Tuning a nanobody against a bacterial BRCT domain

The target is a bacterial protein containing a BRCT domain, and the chain shown may be only part of the full protein.

Target sequence: MTDSVLAFFRQKENQRIIEKLRQAGVRLEEKKTKAKDLPLAGLEFVITGRLDVSPRPEAEVRIKALGGKAGSDVTRKTNYLVVGTDPGSKLARAQSLGTTILSEEEFLKMLKEAEGKSK

Starting binder, a nanobody of 124 residues: QVQLQQSGGGLVQAGGSLRLSCAASGRTSDIYALGWFRQAPGKEREFVGGIDLRTGFETYADSVRGRFTISRDDAKATVYLQMNSLKPEDTAVYYCATDTDNYFSSKEEYFDIWGQGTQVTVSS

This is the structural model for those sequences.
Amino acid sequence: MTDSVLAFFRQKENQRIIEKLRQAGVRLEEKKTKAKDLPLAGLEFVITGRLDVSPRPEAEVRIKALGGKAGSDVTRKTNYLVVGTDPGSKLARAQSLGTTILSEEEFLKMLKEAEGKSK
Amino acid sequence: QVQLQQSGGGLVQAGGSLRLSCAASGRTSDIYALGWFRQAPGKEREFVGGIDLRTGFETYADSVRGRFTISRDDAKATVYLQMNSLKPEDTAVYYCATDTDNYFSSKEEYFDIWGQGTQVTVSS
Repeated sequence: MTDSVLAFFRQKENQRIIEKLRQAGVRLEEKKTKAKDLPLAGLEFVITGRLDVSPRPEAEVRIKALGGKAGSDVTRKTNYLVVGTDPGSKLARAQSLGTTILSEEEFLKMLKEAEGKSK
Repeated sequence: QVQLQQSGGGLVQAGGSLRLSCAASGRTSDIYALGWFRQAPGKEREFVGGIDLRTGFETYADSVRGRFTISRDDAKATVYLQMNSLKPEDTAVYYCATDTDNYFSSKEEYFDIWGQGTQVTVSS
């Protein structure tokens, strides 16, 4: 029973240390939270072929505005391959890696929904 | 530190329906996507469908498209697989698996935490 009192005081000091670390961590997260809160944050897209509705430069601007990345090559980090008309070799690489494929229609729906959430 | 608990399997007649559940516990904020896989006797494990938990985008294998639907209950940290119009060839052990490394792939090697599996048997 005497050891329980000592453990209680040690636990209070540990809680004080943990709170100081949490406060420091909270301030760091707040500095980075704006980009992390965007609807497509952490997502990388690659576009292959021709897009009929949203030209590639416009599509890439929209991806970046929503916090996503527009890559030039399909890698293991690519989350989505957007496939337009006459896709090139990137489609085969995406299929080999199991990369999720989006049609232009599916991609534009995803962008529209994400833009609605960022308001 | 993520754990997955599956439930909802069983025996059903062809044409019937089942709903599988995959409940996550632990550091569930680390989960980017959840996939469903299945393995029939004597066959390799195959992708059934998956959901990107950030975008809500669902993808399905061609063999189940239109019959299976993924849904989620974020309050319970649970993802469901609703299986309709079941066929004898859907008989398999079904697994849920999570992607905590942000790949969202149909390849099983990109899923790092796996549920225990649940048997689905579809009788003709």

The site includes the target's strand residues Tyr80, Thr100 and Leu102, its helical Leu97, Glu106 and Met110, and its loop residues Gly42, Leu43, Arg76, Asn79 and Gly98. The nanobody reaches it through CDR2 (here positions 52 to 57) and CDR3 (102 to 111). Numbering runs sequentially along each chain and follows no antibody scheme.

All structures and binding outcomes here are computed predictions, not assay results. A script chooses the edits, always in the binder. Each variant is made from, and compared with, the best design so far, called the incumbent.

Problem. Is predicted binding gained or reduced with p.Phe57His?

Solution. Reduced, and greatly. The binder's Phe57, in CDR2, lies against the target's Tyr80, Thr100, Leu102, Glu106 and Met110. With histidine, the complex cannot be modelled reliably. A smaller, more polar ring probably suits this largely nonpolar patch poorly.

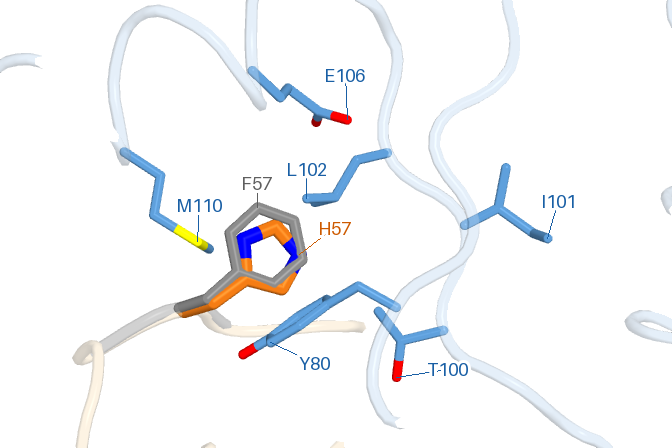
The p.Phe57His edit beside target Tyr80, Leu102 and Met110, with the old side chain gray, the new one orange and target residues blue. Throughout, dashed lines are the polar contacts of just the one model drawn; only those that persist from model to model count as bonds in the text.

Problem. Does p.Phe57Tyr make the binder stickier in the model?

Solution. No, less sticky. Tyrosine keeps the ring's contacts and adds a hydrogen bond to the target's Glu106, but the binder shifts. Accommodating the hydroxyl may cost more than the bond returns, so Phe57 stays.

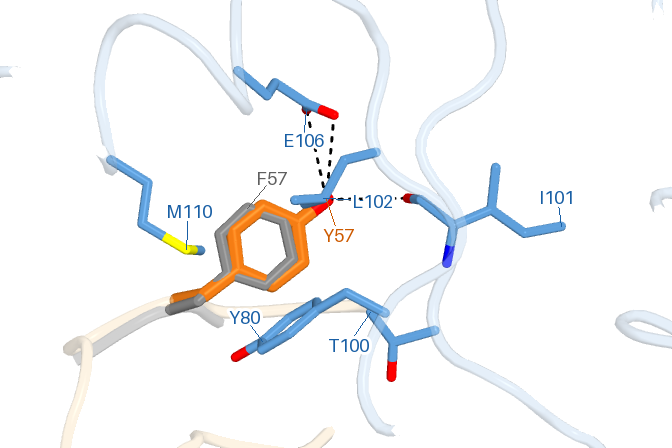
The p.Phe57Tyr edit with target Tyr80, Leu102, Glu106 and Met110.

Problem. Is p.Thr55Leu predicted to be a worse binder than the incumbent?

Solution. Yes, far worse. The binder's Thr55, also in CDR2, hydrogen-bonds to the target's Tyr80 and touches its Met110. Leucine leaves no dependable placement, perhaps because it is too long for the space.

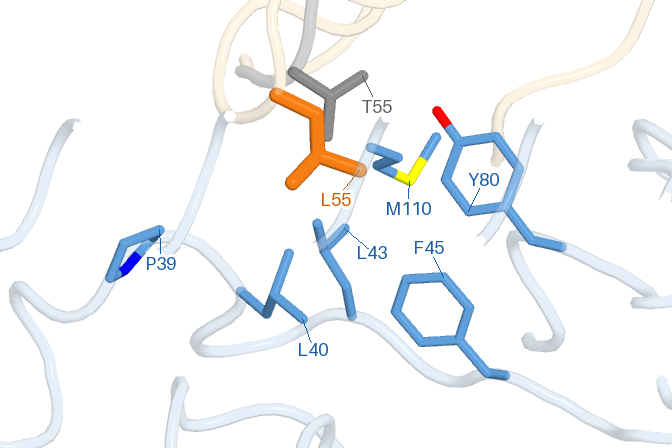
The p.Thr55Leu edit among target Leu40, Leu43, Tyr80 and Met110.

Problem. With p.Thr55Ala, does computed binding rise or fall?

Solution. It falls sharply, and again the binding arrangement is uncertain. Alanine may be too small to fill threonine's place between the target's Tyr80 and Met110. Failure with both larger and smaller side chains suggests a close fit.

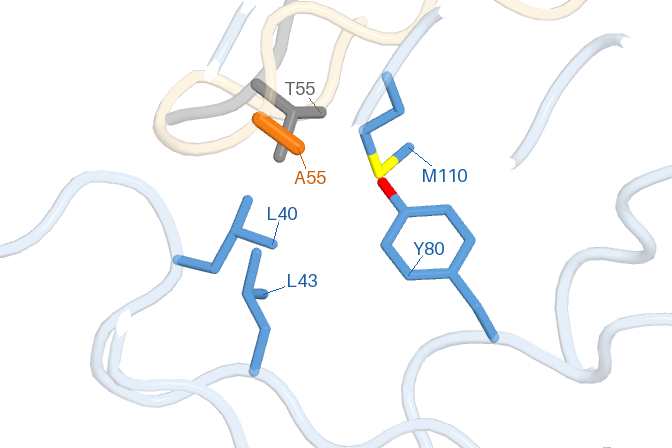
The p.Thr55Ala edit with target Tyr80 and Met110.

Problem. Should we expect a stickier binder from p.Asp52Glu?

Solution. No, a much less sticky one. The binder's Asp52, in CDR2, rests against the target's Tyr80 and hydrogen-bonds to it. Glutamate keeps the charge but yields no trustworthy complex. Its extra methylene probably carries the carboxylate out of position.

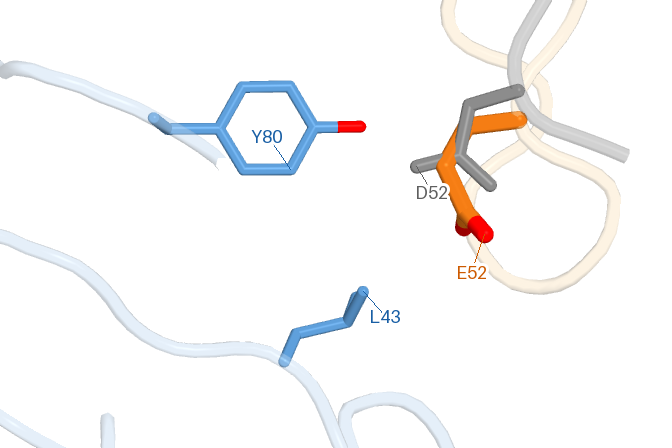
The p.Asp52Glu edit near target Leu43 and Tyr80.

Problem. Does p.Asp52Trp/p.Thr55Ile bind worse than the incumbent in the prediction?

Solution. Yes, much worse. Both original side chains hydrogen-bond to the target's Tyr80, and both replacements are larger and more hydrophobic. Crowding is plausible, but with two edits and no settled structure, the blame cannot be divided.

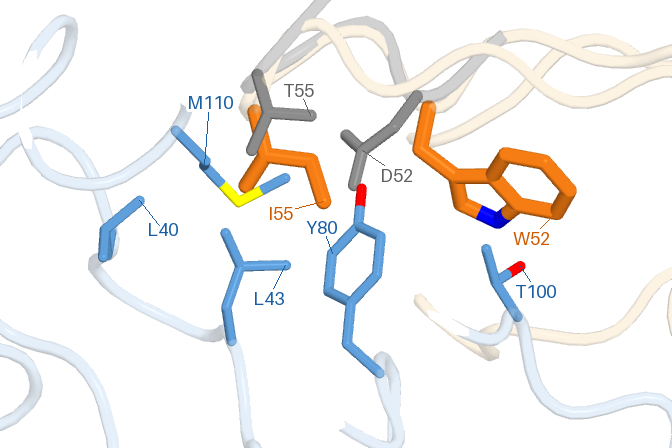
The p.Asp52Trp/p.Thr55Ile variant laid onto the earlier design's pose, with target Leu43, Tyr80 and Met110.

Problem. Is modelled binding gained or lost with p.Arg54Ser?

Solution. Lost, by a wide margin. The binder's Arg54, in CDR2, lies against the target's Leu43, a reminder that arginine has a hydrocarbon stem as well as a charge. Serine has neither the reach nor the charge, and the model cannot place the binder with confidence. Either loss could matter.

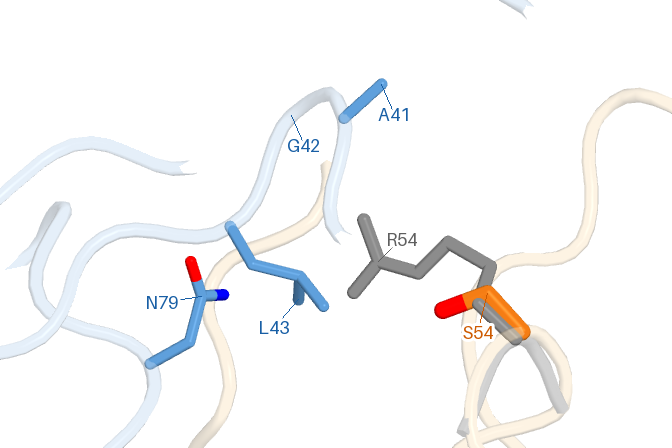
The p.Arg54Ser variant laid onto the earlier design's pose, near target Gly42, Leu43 and Asn79.

Problem. Is p.Thr55Met/p.Tyr103Thr predicted to be stickier?

Solution. No, far less sticky. A long side chain replaces the binder's Thr55 beside the target's Tyr80 and Met110, while CDR3 gives up the Tyr103 ring that lies along the target's Arg76. No reliable complex emerges. The result fits a size limit at 55, though either edit could be responsible.

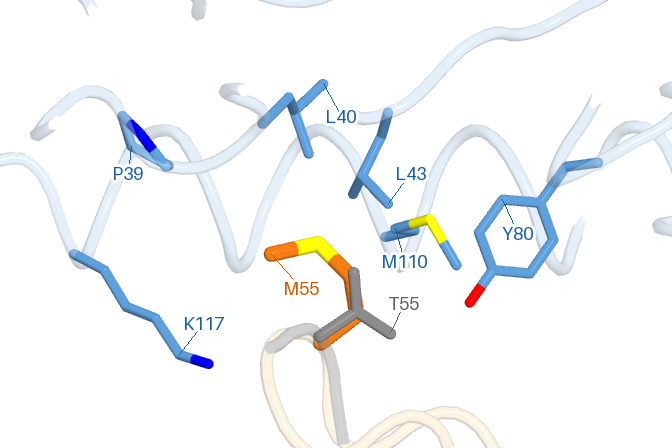
The p.Thr55Met edit with target Leu40, Tyr80 and Met110.

Problem. Is the binder expected to be worse after p.Lys107Leu?

Solution. Yes, considerably worse. The binder's Lys107, in CDR3, leans on the target's Leu97 and Gly98. Leucine might seem a natural partner for another leucine, yet the placement becomes uncertain. Lysine's slender, flexible chain or its charge may be needed; the contacts do not say which.

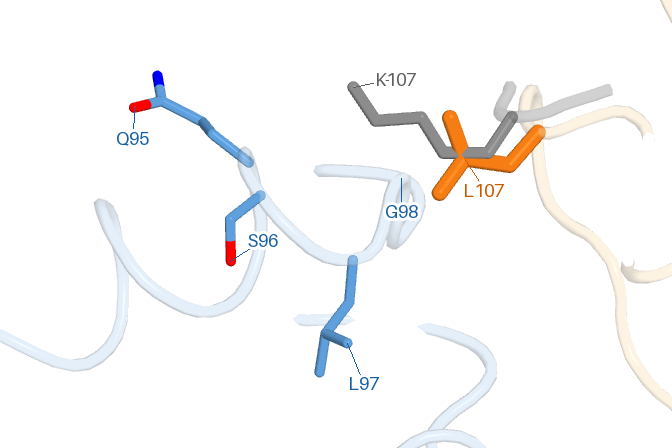
The p.Lys107Leu edit beside target Leu97 and Gly98.

Problem. Is predicted binding gained or reduced with p.Thr55Val/p.Ser105Asn?

Solution. Gained. Valine gives up the hydrogen bond to the target's Tyr80 but keeps the contact with Met110. Since it has nearly threonine's shape, fit seems to matter more at 55 than the hydroxyl. In CDR3, Asn105 keeps serine's hydrogen bonds to the target backbone at Leu97 and Gly98, and also nestles against Gly98. This comparison cannot divide the credit, and both edits pass into the new incumbent.

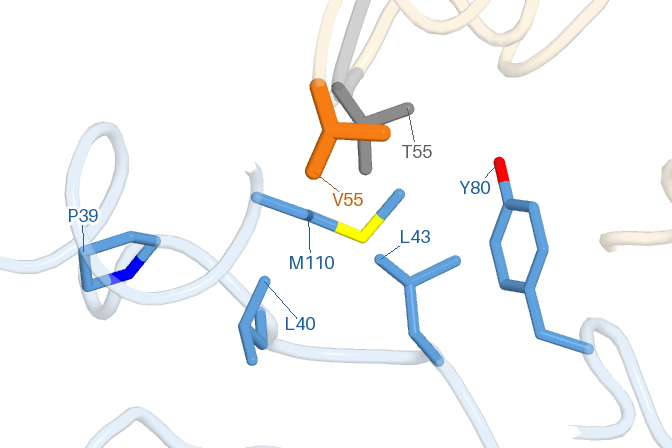
The p.Thr55Val edit among target Leu40, Leu43, Tyr80 and Met110.

Problem. Does p.Asp52Ile/p.Phe104Leu make the modelled binder stickier?

Solution. No, much less sticky, with no dependable structure. In the incumbent, Asp52 hydrogen-bonds to the target's Tyr80, while Phe104 of CDR3 sits against its Tyr80 and Thr100. Removing a polar partner and an aromatic neighbour together probably undermines the grip on that tyrosine, but their separate costs are unknown.

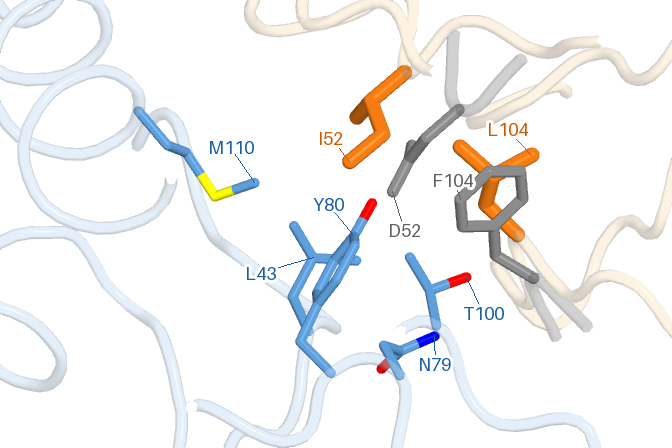
The p.Asp52Ile/p.Phe104Leu edits with target Asn79, Tyr80 and Thr100.

Problem. Is p.Ser29Asp/p.Asn105Ser computed to bind worse than the incumbent?

Solution. Yes, worse. The binder's position 29, in CDR1, has no lasting contact with the target as either residue. Serine at 105 keeps the hydrogen bonds to the target backbone but loses the close fit against Gly98, and the binder shifts. Suspicion falls on 105, although an indirect effect from 29 remains possible.

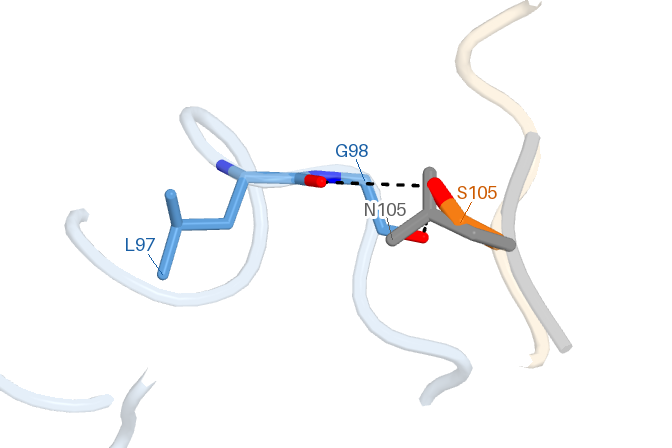
The p.Asn105Ser edit, with the old binder laid onto the new pose, beside target Leu97 and Gly98.

Problem. Does expected binding rise or fall with p.Phe57Val/p.Tyr110Val?

Solution. It falls steeply. Val57 still reaches the target's Tyr80 and Leu102, but no longer Thr100, Glu106 or Met110. In CDR3, Val110 loses the contact that tyrosine makes with the target's Arg76. The binder moves, bringing its Val55 against Tyr80 and breaking the hydrogen bond from its Asn105 to Gly98. Small side chains apparently cannot cover what the two rings do, though neither edit is isolated.

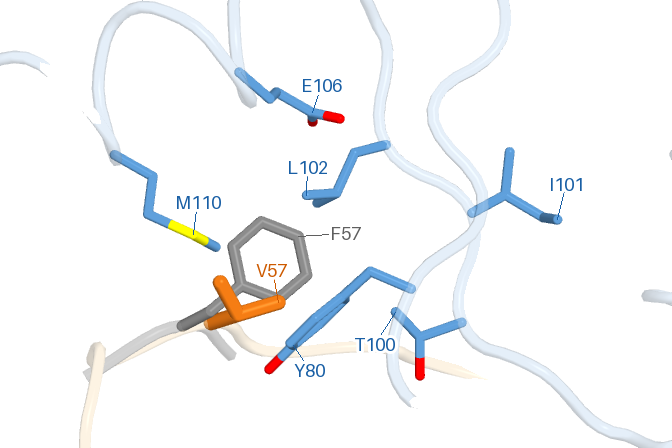
The p.Phe57Val edit with target Tyr80, Thr100, Leu102, Glu106 and Met110.

Problem. Does the prediction make p.Arg54Phe a stickier binder?

Solution. No, a far less sticky one. Phenylalanine could in principle cover the target's Leu43 as arginine does, but no credible arrangement results. Taken with the serine variant, this suggests that bulk alone is insufficient, and that arginine's reach, flexibility or charge matters.

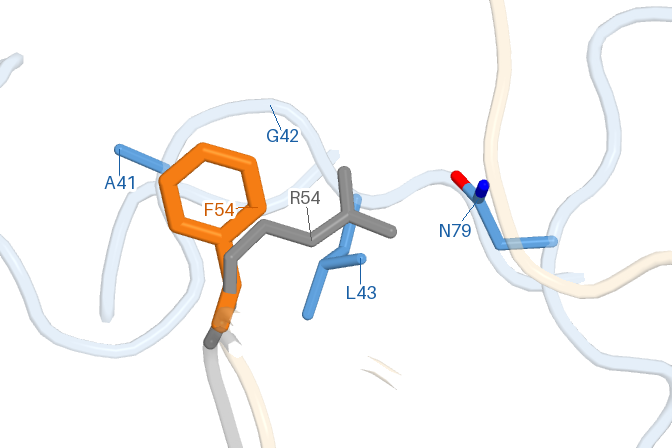
The p.Arg54Phe variant laid onto the earlier design's pose, near target Gly42, Leu43 and Asn79.

Problem. Is the binder predicted to be worse after p.Asn102Gly?

Solution. No, it is predicted to bind better. The binder's Asn102, in CDR3, hydrogen-bonds to the backbone of the target's Gly42. Glycine loses that bond and keeps the one from its own backbone to the target's Asn79. The contacts do not explain the gain, though glycine's freedom may let the loop settle more comfortably. Gly102 joins the incumbent.

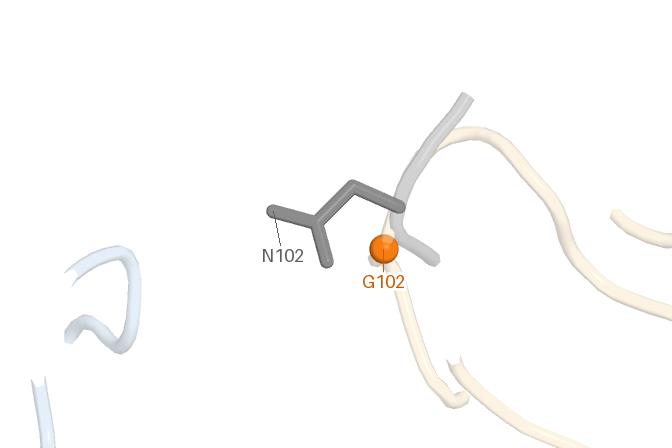
The p.Asn102Gly edit, with the old binder laid onto the new pose and no target residue near enough to draw.

Problem. Is computed binding gained or reduced with p.Phe111Tyr?

Solution. Gained. Neither ring at this CDR3 position touches the target consistently, and a hydrogen bond from the binder's Tyr103 backbone to the target's Asn79 disappears. The contacts offer no reason for the improvement; an effect on loop shape is only a guess. Tyr111 is carried forward.

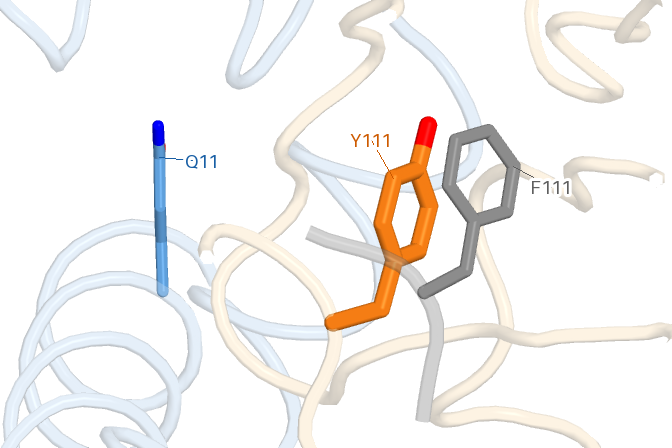
The p.Phe111Tyr edit with target Gln11.

Problem. Does p.Asn105Ser on its own make the binder stickier in the model?

Solution. No, less sticky. Serine still hydrogen-bonds to the target backbone at Leu97 and Gly98, but the snug contact with Gly98 goes, as does a hydrogen bond from the binder's Ser106 side chain to that residue. This single edit shows that the predictions prefer asparagine in this background, probably because it fills the space and steadies its neighbour. It does not tell us what Val55 adds.

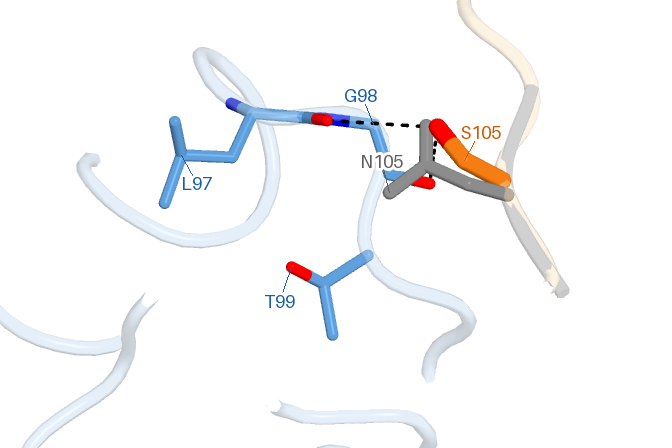
The p.Asn105Ser edit beside target Leu97, Gly98 and Thr99.

Problem. Is p.Asp52Leu expected to bind worse than the incumbent?

Solution. Yes, far worse, and the complex cannot be placed reliably. Leucine branches like aspartate, but its side chain cannot hydrogen-bond to the target's Tyr80. Together with the glutamate variant, this suggests that position 52 needs both the polar group and the short reach.

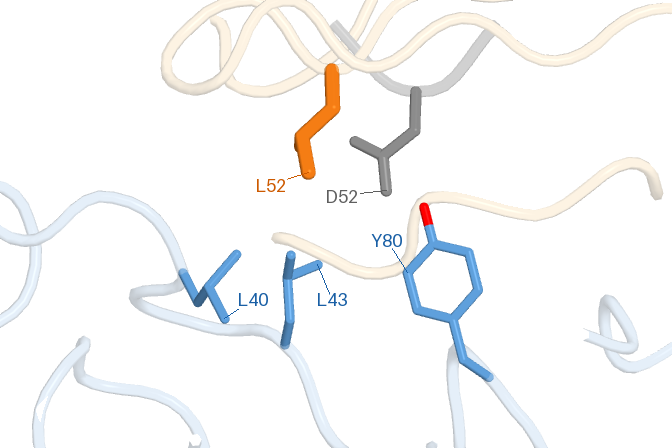
The p.Asp52Leu edit with target Leu40, Leu43 and Tyr80.

The best design overall carries p.Thr55Val/p.Asn102Gly/p.Ser105Asn/p.Phe111Tyr. It is predicted to bind far better than the starting nanobody, and its interface is modelled with confidence.

Final sequence: QVQLQQSGGGLVQAGGSLRLSCAASGRTSDIYALGWFRQAPGKEREFVGGIDLRVGFETYADSVRGRFTISRDDAKATVYLQMNSLKPEDTAVYYCATDTDGYFNSKEEYYDIWGQGTQVTVSS

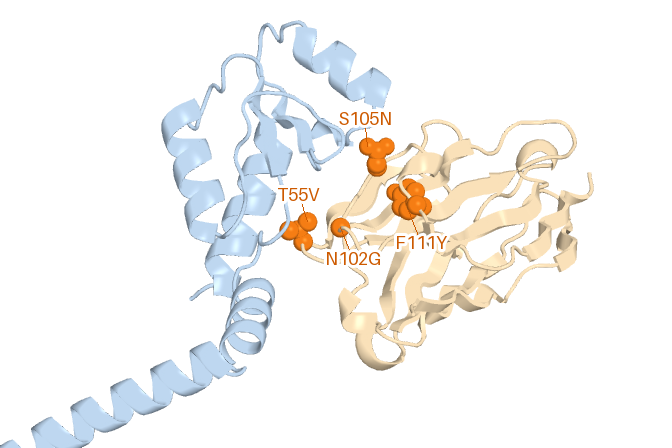
The whole final complex, with the target pale blue, the binder pale orange and the side chains that differ from the start as orange spheres.

What, then, does this target want? Around its Tyr80, the predictions favor a binder with a short, hydrogen-bonding aspartate at 52 and a plain phenylalanine at 57 that spreads toward Leu102 and Met110. They favor a compact, branched side chain at 55, valine in the best design, and arginine at 54 over the target's Leu43. The binder's Phe104 also meets Tyr80 and Thr100, and its Tyr110 meets Arg76. Both seem worth keeping, though each is replaced only alongside another edit.

Along the target's Leu97 and Gly98, the predictions favor asparagine at binder position 105 and lysine at 107, with Ser106 between them bonding to the target backbone. They also favor glycine at 102 and tyrosine at 111, for reasons the contacts leave open.

They disfavor longer or nonpolar side chains at 52, serine or phenylalanine at 54, much larger or smaller residues at 55, polar rings at 57 and leucine at 107. They also caution against judging by hydrogen bonds alone, since Tyr57 adds one and is predicted to bind worse, while Gly102 gives one up and is predicted to bind better.